# A minibinder for the arginine-rich face of AlgR

How do you hold on to a surface covered in arginines? Their side chains are long, flexible, positively charged and well solvated. A binder can offer them carboxylates, but both partners give up water to form a salt bridge, so opposite charges alone guarantee little. That is the problem posed by our site on AlgR, a bacterial response regulator of the LytT family. Every structure and binding effect here is inferred by computation, not observed.

The target sequence: MDKVTQRQQIAAKTYRGVELIPTENIYYFLADQKYVSVRHKNGSVLIDETLKELEQEFGNRFIRIHRNALISLDYLDGLELVSAGQYQVRCREIDERLAVSRRHLPTLRNKIFHL

The starting binder, 73 residues long: HFNLEALRGLDPDALYERLKPIFYSLGGNPRAFIKMLSDFMIEQGLSEEELEEYKYITKDVIDDVEEEIEENQ

Structure prediction before any mutation:
């Protein structure tokens, strides 16, 4: 039964070959210039896919928080006001914090309160 | 003819809402938008906090409007 086909692993090309990253291990996707960085339990890797494509495929598991970022709902740990109207999300298990744009804040806030 | 004086003292959300239509009025041109606001900020002598707030809000406006444009294509 195929309700929605969704990859269980993302393949990332590296100099040494191909790294397969289980999608359940991914904390967030972050676009930088022409690549998307996949932050996961074992580090980071670059892929040649767009956040729009990833959001379309994984929208039930990842949420857009900024033009350049999708965060895993499984690892989303909080939403914090950092300074005068600047919000960031906390992600379990890692120290970096990701900015939330005003365009995406209402949807994110609503999602957090209905988890 | 933007009344940039009316931007002073606005909380961040109000500032964002006022800057967004201005950016659209400039044709979504980030260079024109940044120059206009930079000239205003220099003239006004904003505090460090106000300057950081303006810079952050300006980036949010640009990123959000550009994303809206991309979605409509």
């Amino acid at each position: 039964m195929d309700k929605v086909t969704q990859r269980q692993q993302i393949a990332a090309k590296t100099y040494r070959g191909v790294e397969l990253i289980p999608t359940e291990n991914i904390y967030y996707f972050l676009a930088d210039q022409k690549y998307v960085s996949v932050r996961h339990k074992n580090g980071s890797v670059l892929i040649d896919e767009t956040l729009k494509e990833l959001e379309q495929e994984f929208g039930n598991r990842f949420i857009r928080i900024h033009r350049n970022a999708l965060i895993s709902l499984d690892y989303l740990d909080g939403l914090e006001l950092v300074s005068a109207g600047q919000y960031q999300v906390r992600c379990r298990e890692i120290d970096e914090r990701l900015a939330v744009s005003r365009r995406h804040l209402p949807t994110l806030r609503n999602k957090i309160f209905h988890l | 003819h933007f009344n940039l004086e009316a931007l002073r003292g606005l909380d961040p959300d109000a500032l964002y809402e006022r800057l967004k239509p201005i950016f659209y009025s400039l044709g979504g041109n980030p260079r024109a938008f940044i120059k206009m606001l930079s000239d205003f900020m220099i003239e006004q002598g904003l505090s460090e906090e106000e300057l950081e707030e303006y810079k952050y809000i300006t980036k949010d406006v640009i990123d959000d409007v550009e994303e809206e444009i991309e979605e409509n294509q």

On the target, Arg102, Arg103 and His104 sit in a helix just after Ser101. Arg64, His66 and Arg67 lie nearby, and an uncharged stretch from Ala84 to Tyr87 forms one edge. The binder lays helix 3 across this site, with helix 1 reaching Arg102 and the edge. Each design mutates the running best, initially the starting binder, and is compared with it.

## The acidic face of helix 3

We begin with binder Asp64 to Asn, which is predicted to reduce affinity sharply. The aspartate hydrogen-bonds to the target's Ser101 and the backbone of Arg103, and rests against that arginine. With asparagine, the model cannot place the binder reliably. The shape is almost unchanged, so the likely loss is the charge and an oxygen that accepts hydrogen bonds.

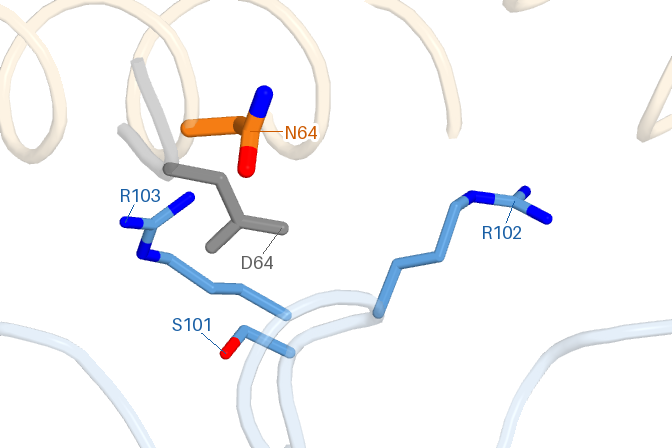
Binder Asp64 to Asn by target Ser101, Arg102 and Arg103, with the old side chain gray, the new one orange and target residues blue. Each close-up shows one of several predicted models, with close polar atoms joined by dashes; only those that persist from model to model count as bonds in the text.

After binder Asp60 to Glu, predicted binding improves. Aspartate offers only a salt bridge to the target's Arg102. Glutamate keeps it, lies against Ser101 and Arg102, and hydrogen-bonds to the Arg102 backbone, while binder Asp63 gains a salt bridge to target Arg67. The extra methylene seems to supply useful reach. This becomes the running best.

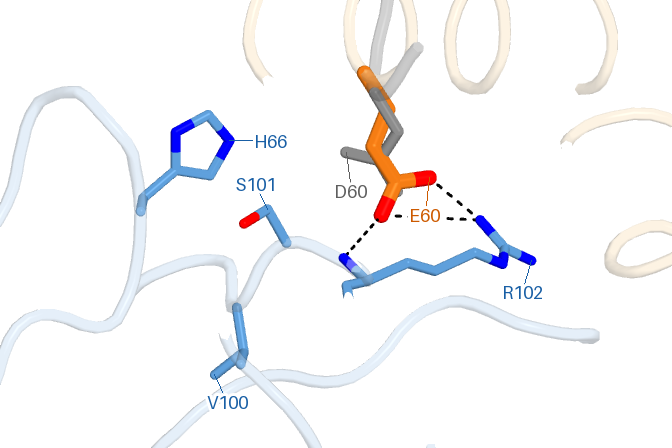
Binder Asp60 to Glu near target His66, Val100, Ser101 and Arg102.

Next we model binder Glu68 to Asn, and it appears to impair binding. Glutamate lies along the target's Arg103 and forms a salt bridge, whereas the shorter, neutral asparagine only grazes it. Binder Asp64 picks up a salt bridge to Arg103 but loses its bond to Ser101, apparently a poor exchange. We keep Glu68.

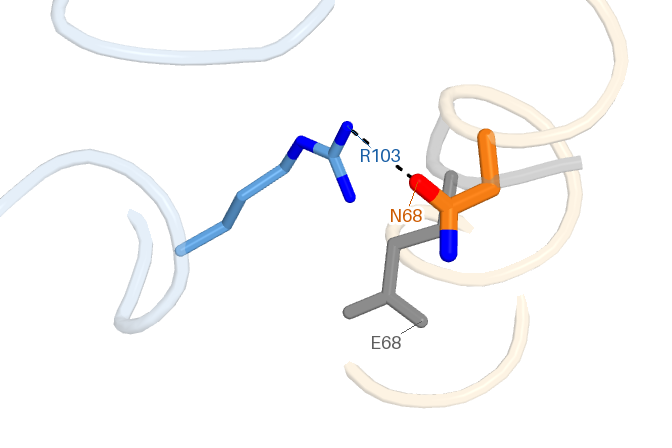
Binder Glu68 to Asn beside target Arg103.

The binder Asp63 to Thr variant is computed to be roughly neutral for affinity. Aspartate touches the target's His66 and forms a salt bridge with Arg67; threonine retains only a nonbonded contact with Arg67. That salt bridge looks dispensable, perhaps because binder Glu66 and Glu70 also pair with this arginine. The running best stands.

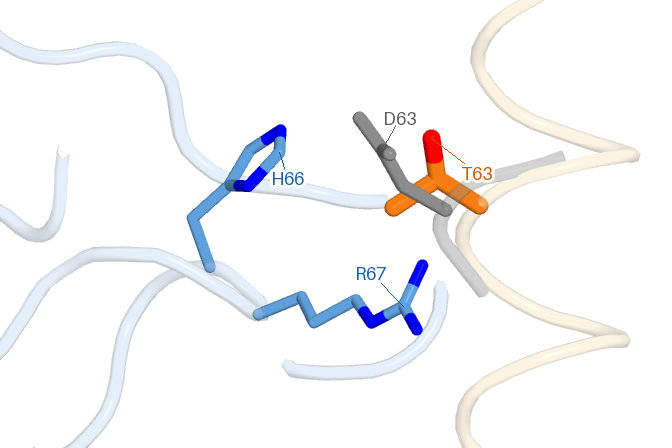
Binder Asp63 to Thr near target His66 and Arg67.

With binder Asp64 to Gln, predicted binding falls steeply. No dependable complex emerges to replace the aspartate's bonds to target Ser101 and the Arg103 backbone. Both amides now fail here, at different lengths, which points to the carboxylate itself. Asp64 stays.

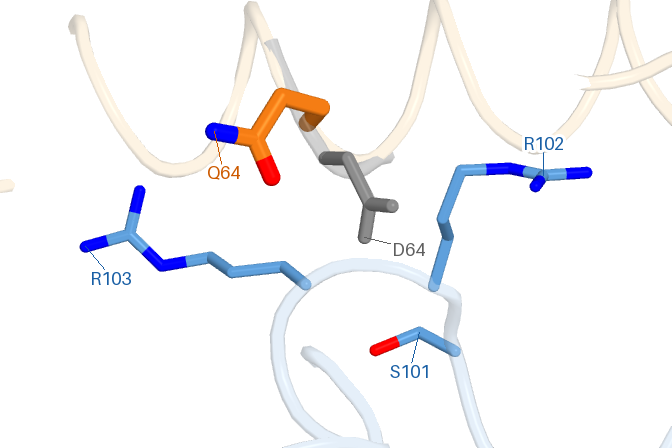
Binder Asp64 to Gln near target Ser101, Arg102 and Arg103.

## The Ala84 edge and the Arg103 cluster

Moving to helix 1, we model binder Pro12 to Lys, and binding appears weaker. Proline rests on the target's Ala84. Lysine keeps that contact and adds hydrogen bonds to Ser83 and the Ala84 backbone, but binder Glu60 loses its hold on Ser101 and the Arg102 backbone. New bonds at the rim may not pay for disturbance at the center. We keep proline.

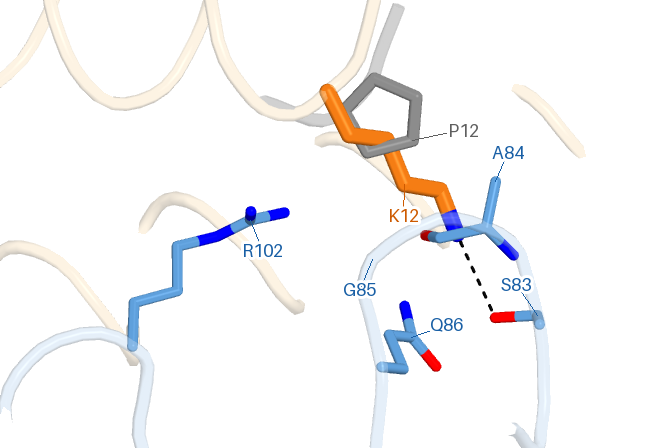
Binder Pro12 to Lys near target Ser83, Ala84, Gly85, Gln86 and Arg102.

Binder Glu67 to Lys is predicted to be strongly affinity-reducing. This glutamate forms salt bridges with the target's Arg64 and Arg103, hydrogen-bonds to His104 and touches Arg67. The lysine variant has no trustworthy bound position, plausibly because it puts a positive charge among arginines. Glu67 remains.

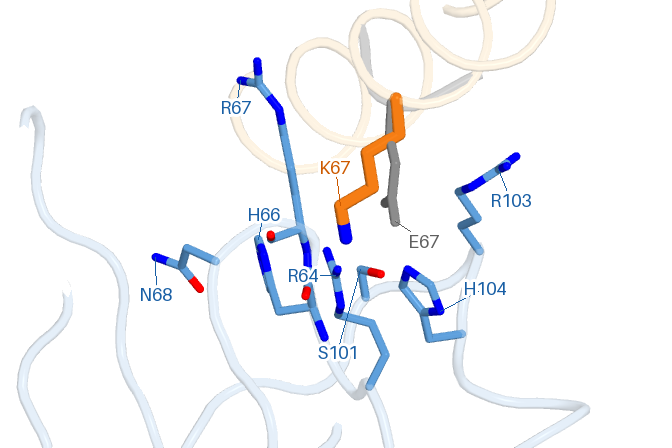
Binder Glu67 to Lys, overlaid on the earlier design's pose, among target Arg64, His66, Arg67, Ser101, Arg103 and His104.

After binder Glu53 to Met, predicted binding improves greatly. In the running best, this helix 3 glutamate makes no lasting contact. Methionine settles against the target's Ala84, as does binder Glu52, and binder Asp13 gains a hydrogen bond to target Tyr87. Pro12 leaves Ala84, and Asp63 loosens its contacts. A flexible, nonpolar side chain probably suits alanine's methyl group better than a carboxylate does. This is our new running best.

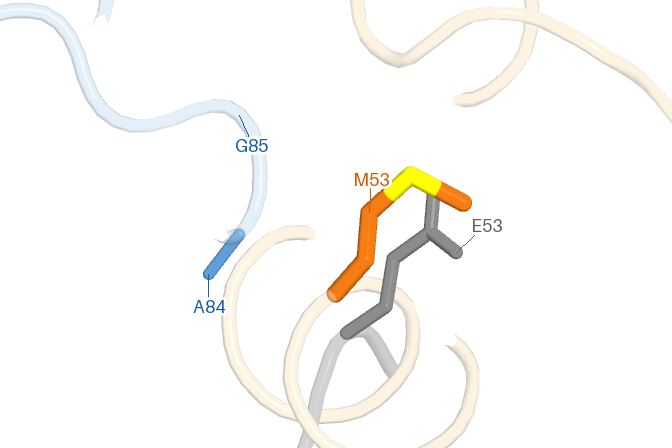
Binder Glu53 to Met beside target Ala84 and Gly85.

Now we model binder Pro12 to Gln, which appears to impair binding badly. Proline at this stage sits against the target's Gly85. Glutamine instead touches Ala84 and hydrogen-bonds to Gln86, while the newly gained contacts of binder Asp13 and Glu52 disappear. As with lysine, extra hydrogen bonding brings no predicted benefit, suggesting that the compact, rigid ring helps seat this edge. Pro12 stays.

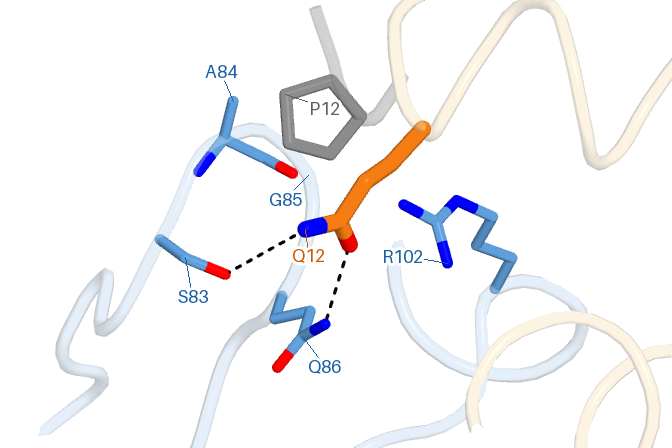
Binder Pro12 to Gln near target Ser83, Ala84, Gly85, Gln86 and Arg102.

## Around Arg102, Arg103 and Gln86

The variant combining binder Tyr16 to Leu and Glu67 to Gln has much lower predicted affinity. It removes the aromatic ring lying against the target's Arg102 and neutralizes the acid paired with Arg103. The model finds no convincing complex. Either mutation could be responsible, and neither is kept.

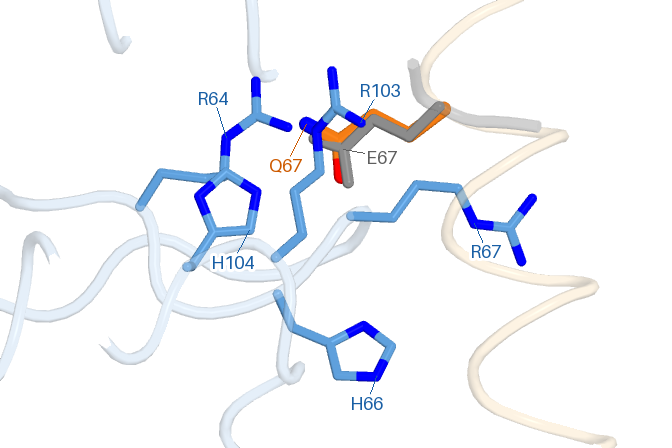
Binder Glu67 to Gln among target Arg64, His66, Arg67, Arg103 and His104.

With binder Ile57 to Leu and Glu71 to Asp together, computed binding improves. Leucine, like isoleucine, only brushes the target's Gly85 and Arg102, and aspartate preserves the salt bridge to Arg103. Elsewhere, binder Asp64 gains a hydrogen bond to the Arg102 backbone and Asp63 returns to target His66, while Asp13 and Tyr56 shed some contact. The mutated residues' own contacts do not explain the gain, and we cannot divide the credit. Both enter the running best.

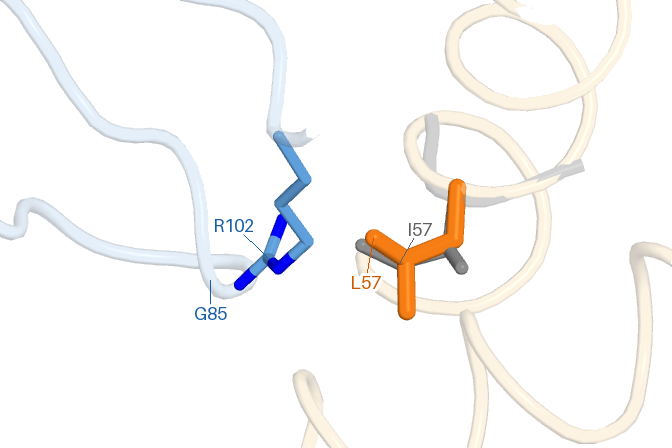
Binder Ile57 to Leu near target Gly85 and Arg102.

We then model binder Tyr56 to Ile with Glu66 to Ala, and binding appears severely impaired. Tyrosine lies against the target's Gln86, which isoleucine hardly reaches. Alanine gives up the salt bridge to Arg67, and binder Asp64 loses its bond to the Arg102 backbone. Shortening side chains at separate parts of the site may loosen the whole helix, though their shares are unknown. We discard both.

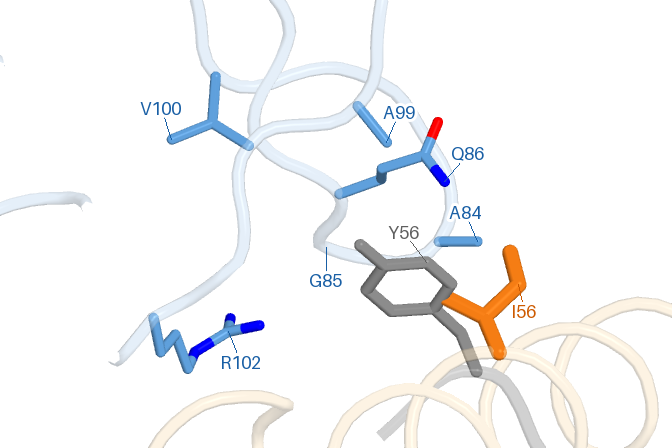
Binder Tyr56 to Ile near target Ala84, Gly85, Gln86, Ala99, Val100 and Arg102.

Binder Glu68 to Lys is an affinity-reducing mutation in the model. Lysine still lies along the target's Arg103, but like charges replace the salt bridge. Binder Asp13 trades its bond to target Tyr87 for a salt bridge with Arg109, and other contacts shift. Taken with the asparagine result, this suggests that position 68 benefits from negative charge. Glu68 stays.

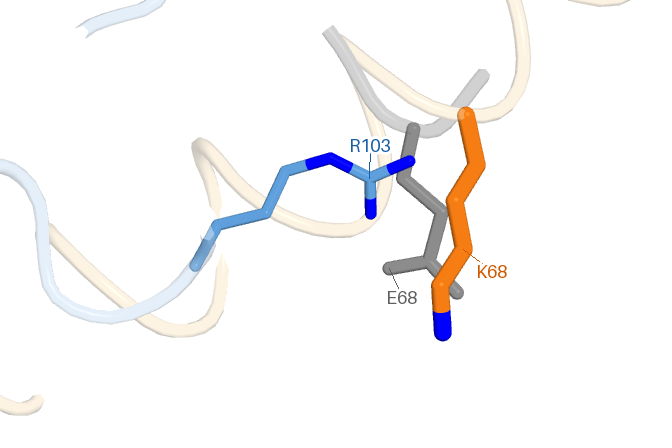
Binder Glu68 to Lys beside target Arg103.

After binder Ile42 to Val with Tyr56 to Asn, predicted binding is greatly reduced. Position 42, in helix 2, stays clear of the target with either residue. Asparagine loses tyrosine's contact with target Gln86, and binder Pro12, Asp13 and Glu52 lose their contacts along that edge. The missing ring is the natural suspect, although valine could affect the binder's fold. Neither mutation is carried forward.

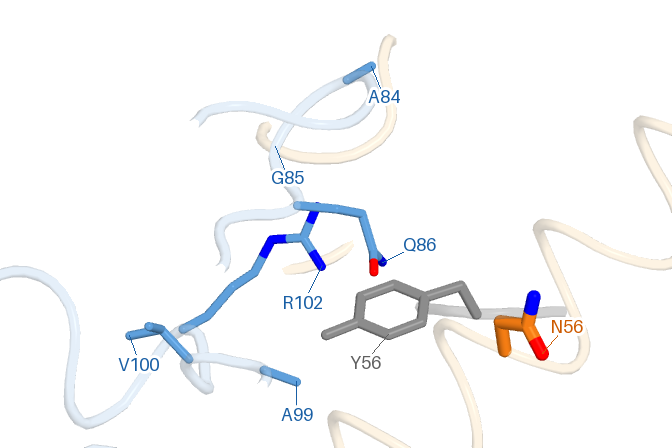
Binder Tyr56 to Asn near target Ala84, Gly85, Gln86, Ala99, Val100 and Arg102.

## Helix 3 against Arg67 and Arg102

Here we model binder Asp63 to Pro, and it appears to weaken binding drastically. The contact with target His66 and the salt bridge to Arg67 go, and binder Asp13, Glu52 and Glu60 lose contacts too. Threonine gives up the same local interactions at no clear cost, so the likelier cause is the backbone: proline lacks the amide hydrogen needed in mid-helix. We keep Asp63.

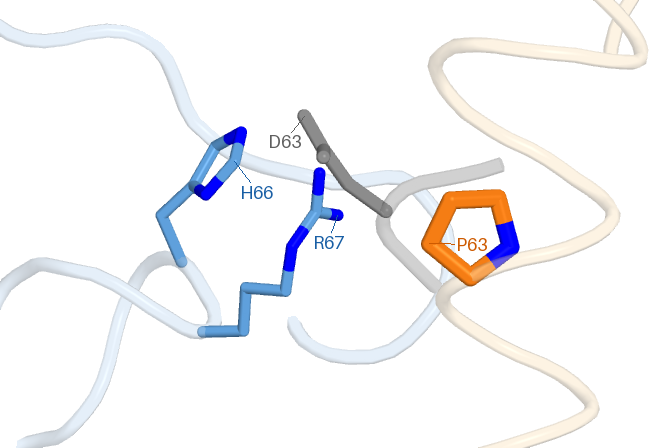
Binder Asp63 to Pro near target His66 and Arg67.

The variant with binder Asp13 to Lys and Glu67 to Tyr is predicted to lose much of its affinity. Asp13 bonds to the target's Tyr87 and pairs with Arg102, while Glu67 bridges Arg64 and Arg103. With one charge reversed and the other replaced by a bulky ring, the bound arrangement becomes uncertain. Both mutations plausibly clash with this basic surface, and both are dropped.

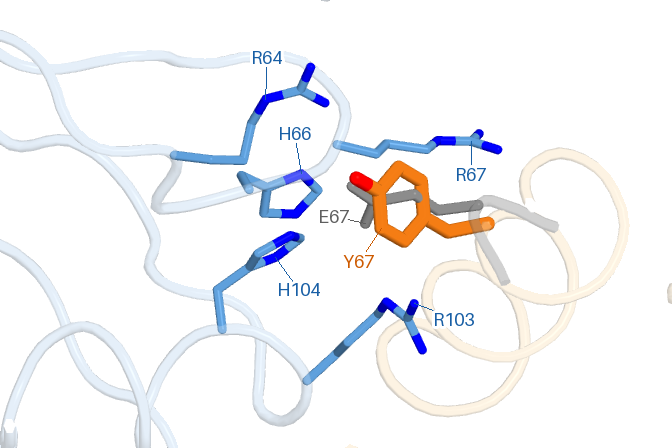
Binder Glu67 to Tyr among target Arg64, His66, Arg67, Arg103 and His104.

With binder Glu60 to Gln, predicted binding declines. Glutamine still touches the target's Arg102 and hydrogen-bonds to its backbone, but the salt bridge and the Ser101 contact are gone, along with contacts at the edge. Length apparently provides only part of glutamate's advantage, and charge matters too. Glu60 remains.

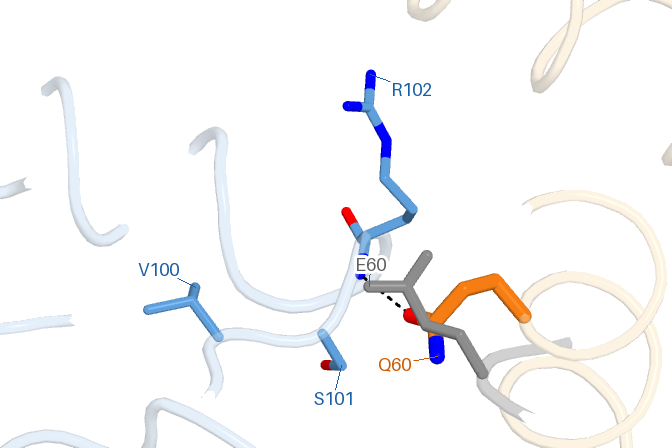
Binder Glu60 to Gln near target Val100, Ser101 and Arg102.

We model binder Glu60 to Asp together with Glu70 to Lys, and binding appears far weaker. Aspartate keeps the salt bridge to the target's Arg102 but loses the backbone bond and the close fit against Ser101. Lysine abandons the salt bridge to Arg67. The earlier comparison at position 60 suggests that shortening contributes, but the charge reversal is never tested alone. The running best is unchanged.

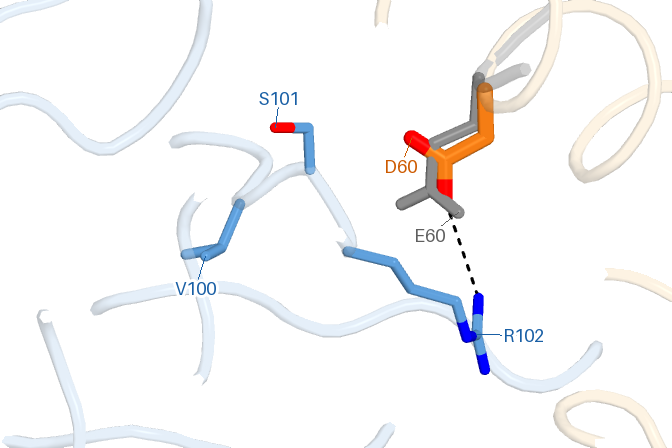
Binder Glu60 to Asp near target Val100, Ser101 and Arg102.

## The whole interface

The best design overall carries Glu53 to Met, Ile57 to Leu, Asp60 to Glu and Glu71 to Asp. It is predicted to bind far better than the starting binder, and its interface is modeled with confidence.

Its sequence: HFNLEALRGLDPDALYERLKPIFYSLGGNPRAFIKMLSDFMIEQGLSEEELEMYKYLTKEVIDDVEEEIEDNQ

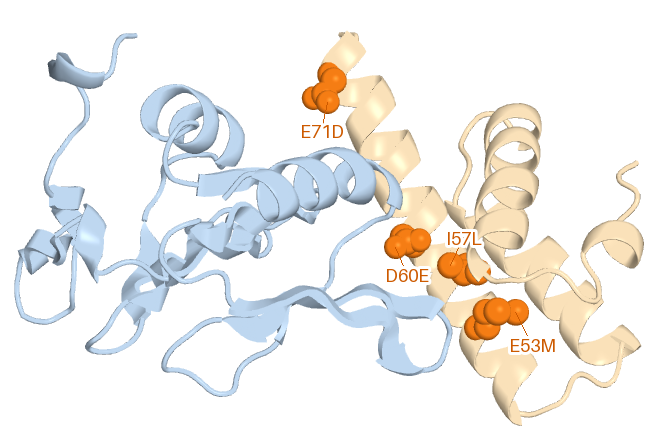
The final complex, with the target pale blue, the binder pale orange and side chains that differ from the start as orange spheres.

So what does this target want? The predictions favor an intact helix presenting well-placed carboxylates. Binder Asp64, against target Ser101 and the backbone just beyond it, and Glu67, among the arginines, are especially sensitive to mutation. Position 60 does best with glutamate's combination of reach and charge toward Arg102, and position 68 with an acid beside Arg103. Position 63 can give up its charge for threonine.

At the uncharged edge, the predictions favor nonpolar contact: binder Met53 against target Ala84, and Pro12 against Gly85. Tyr56, Tyr16, Asp13, Glu66 and Glu70 look worth keeping, and Leu57 with Asp71 worth adopting, though that evidence comes only from paired mutations. The models argue against amides in place of the central acids, lysines facing the arginines, long polar side chains at position 12, and proline in the middle of helix 3.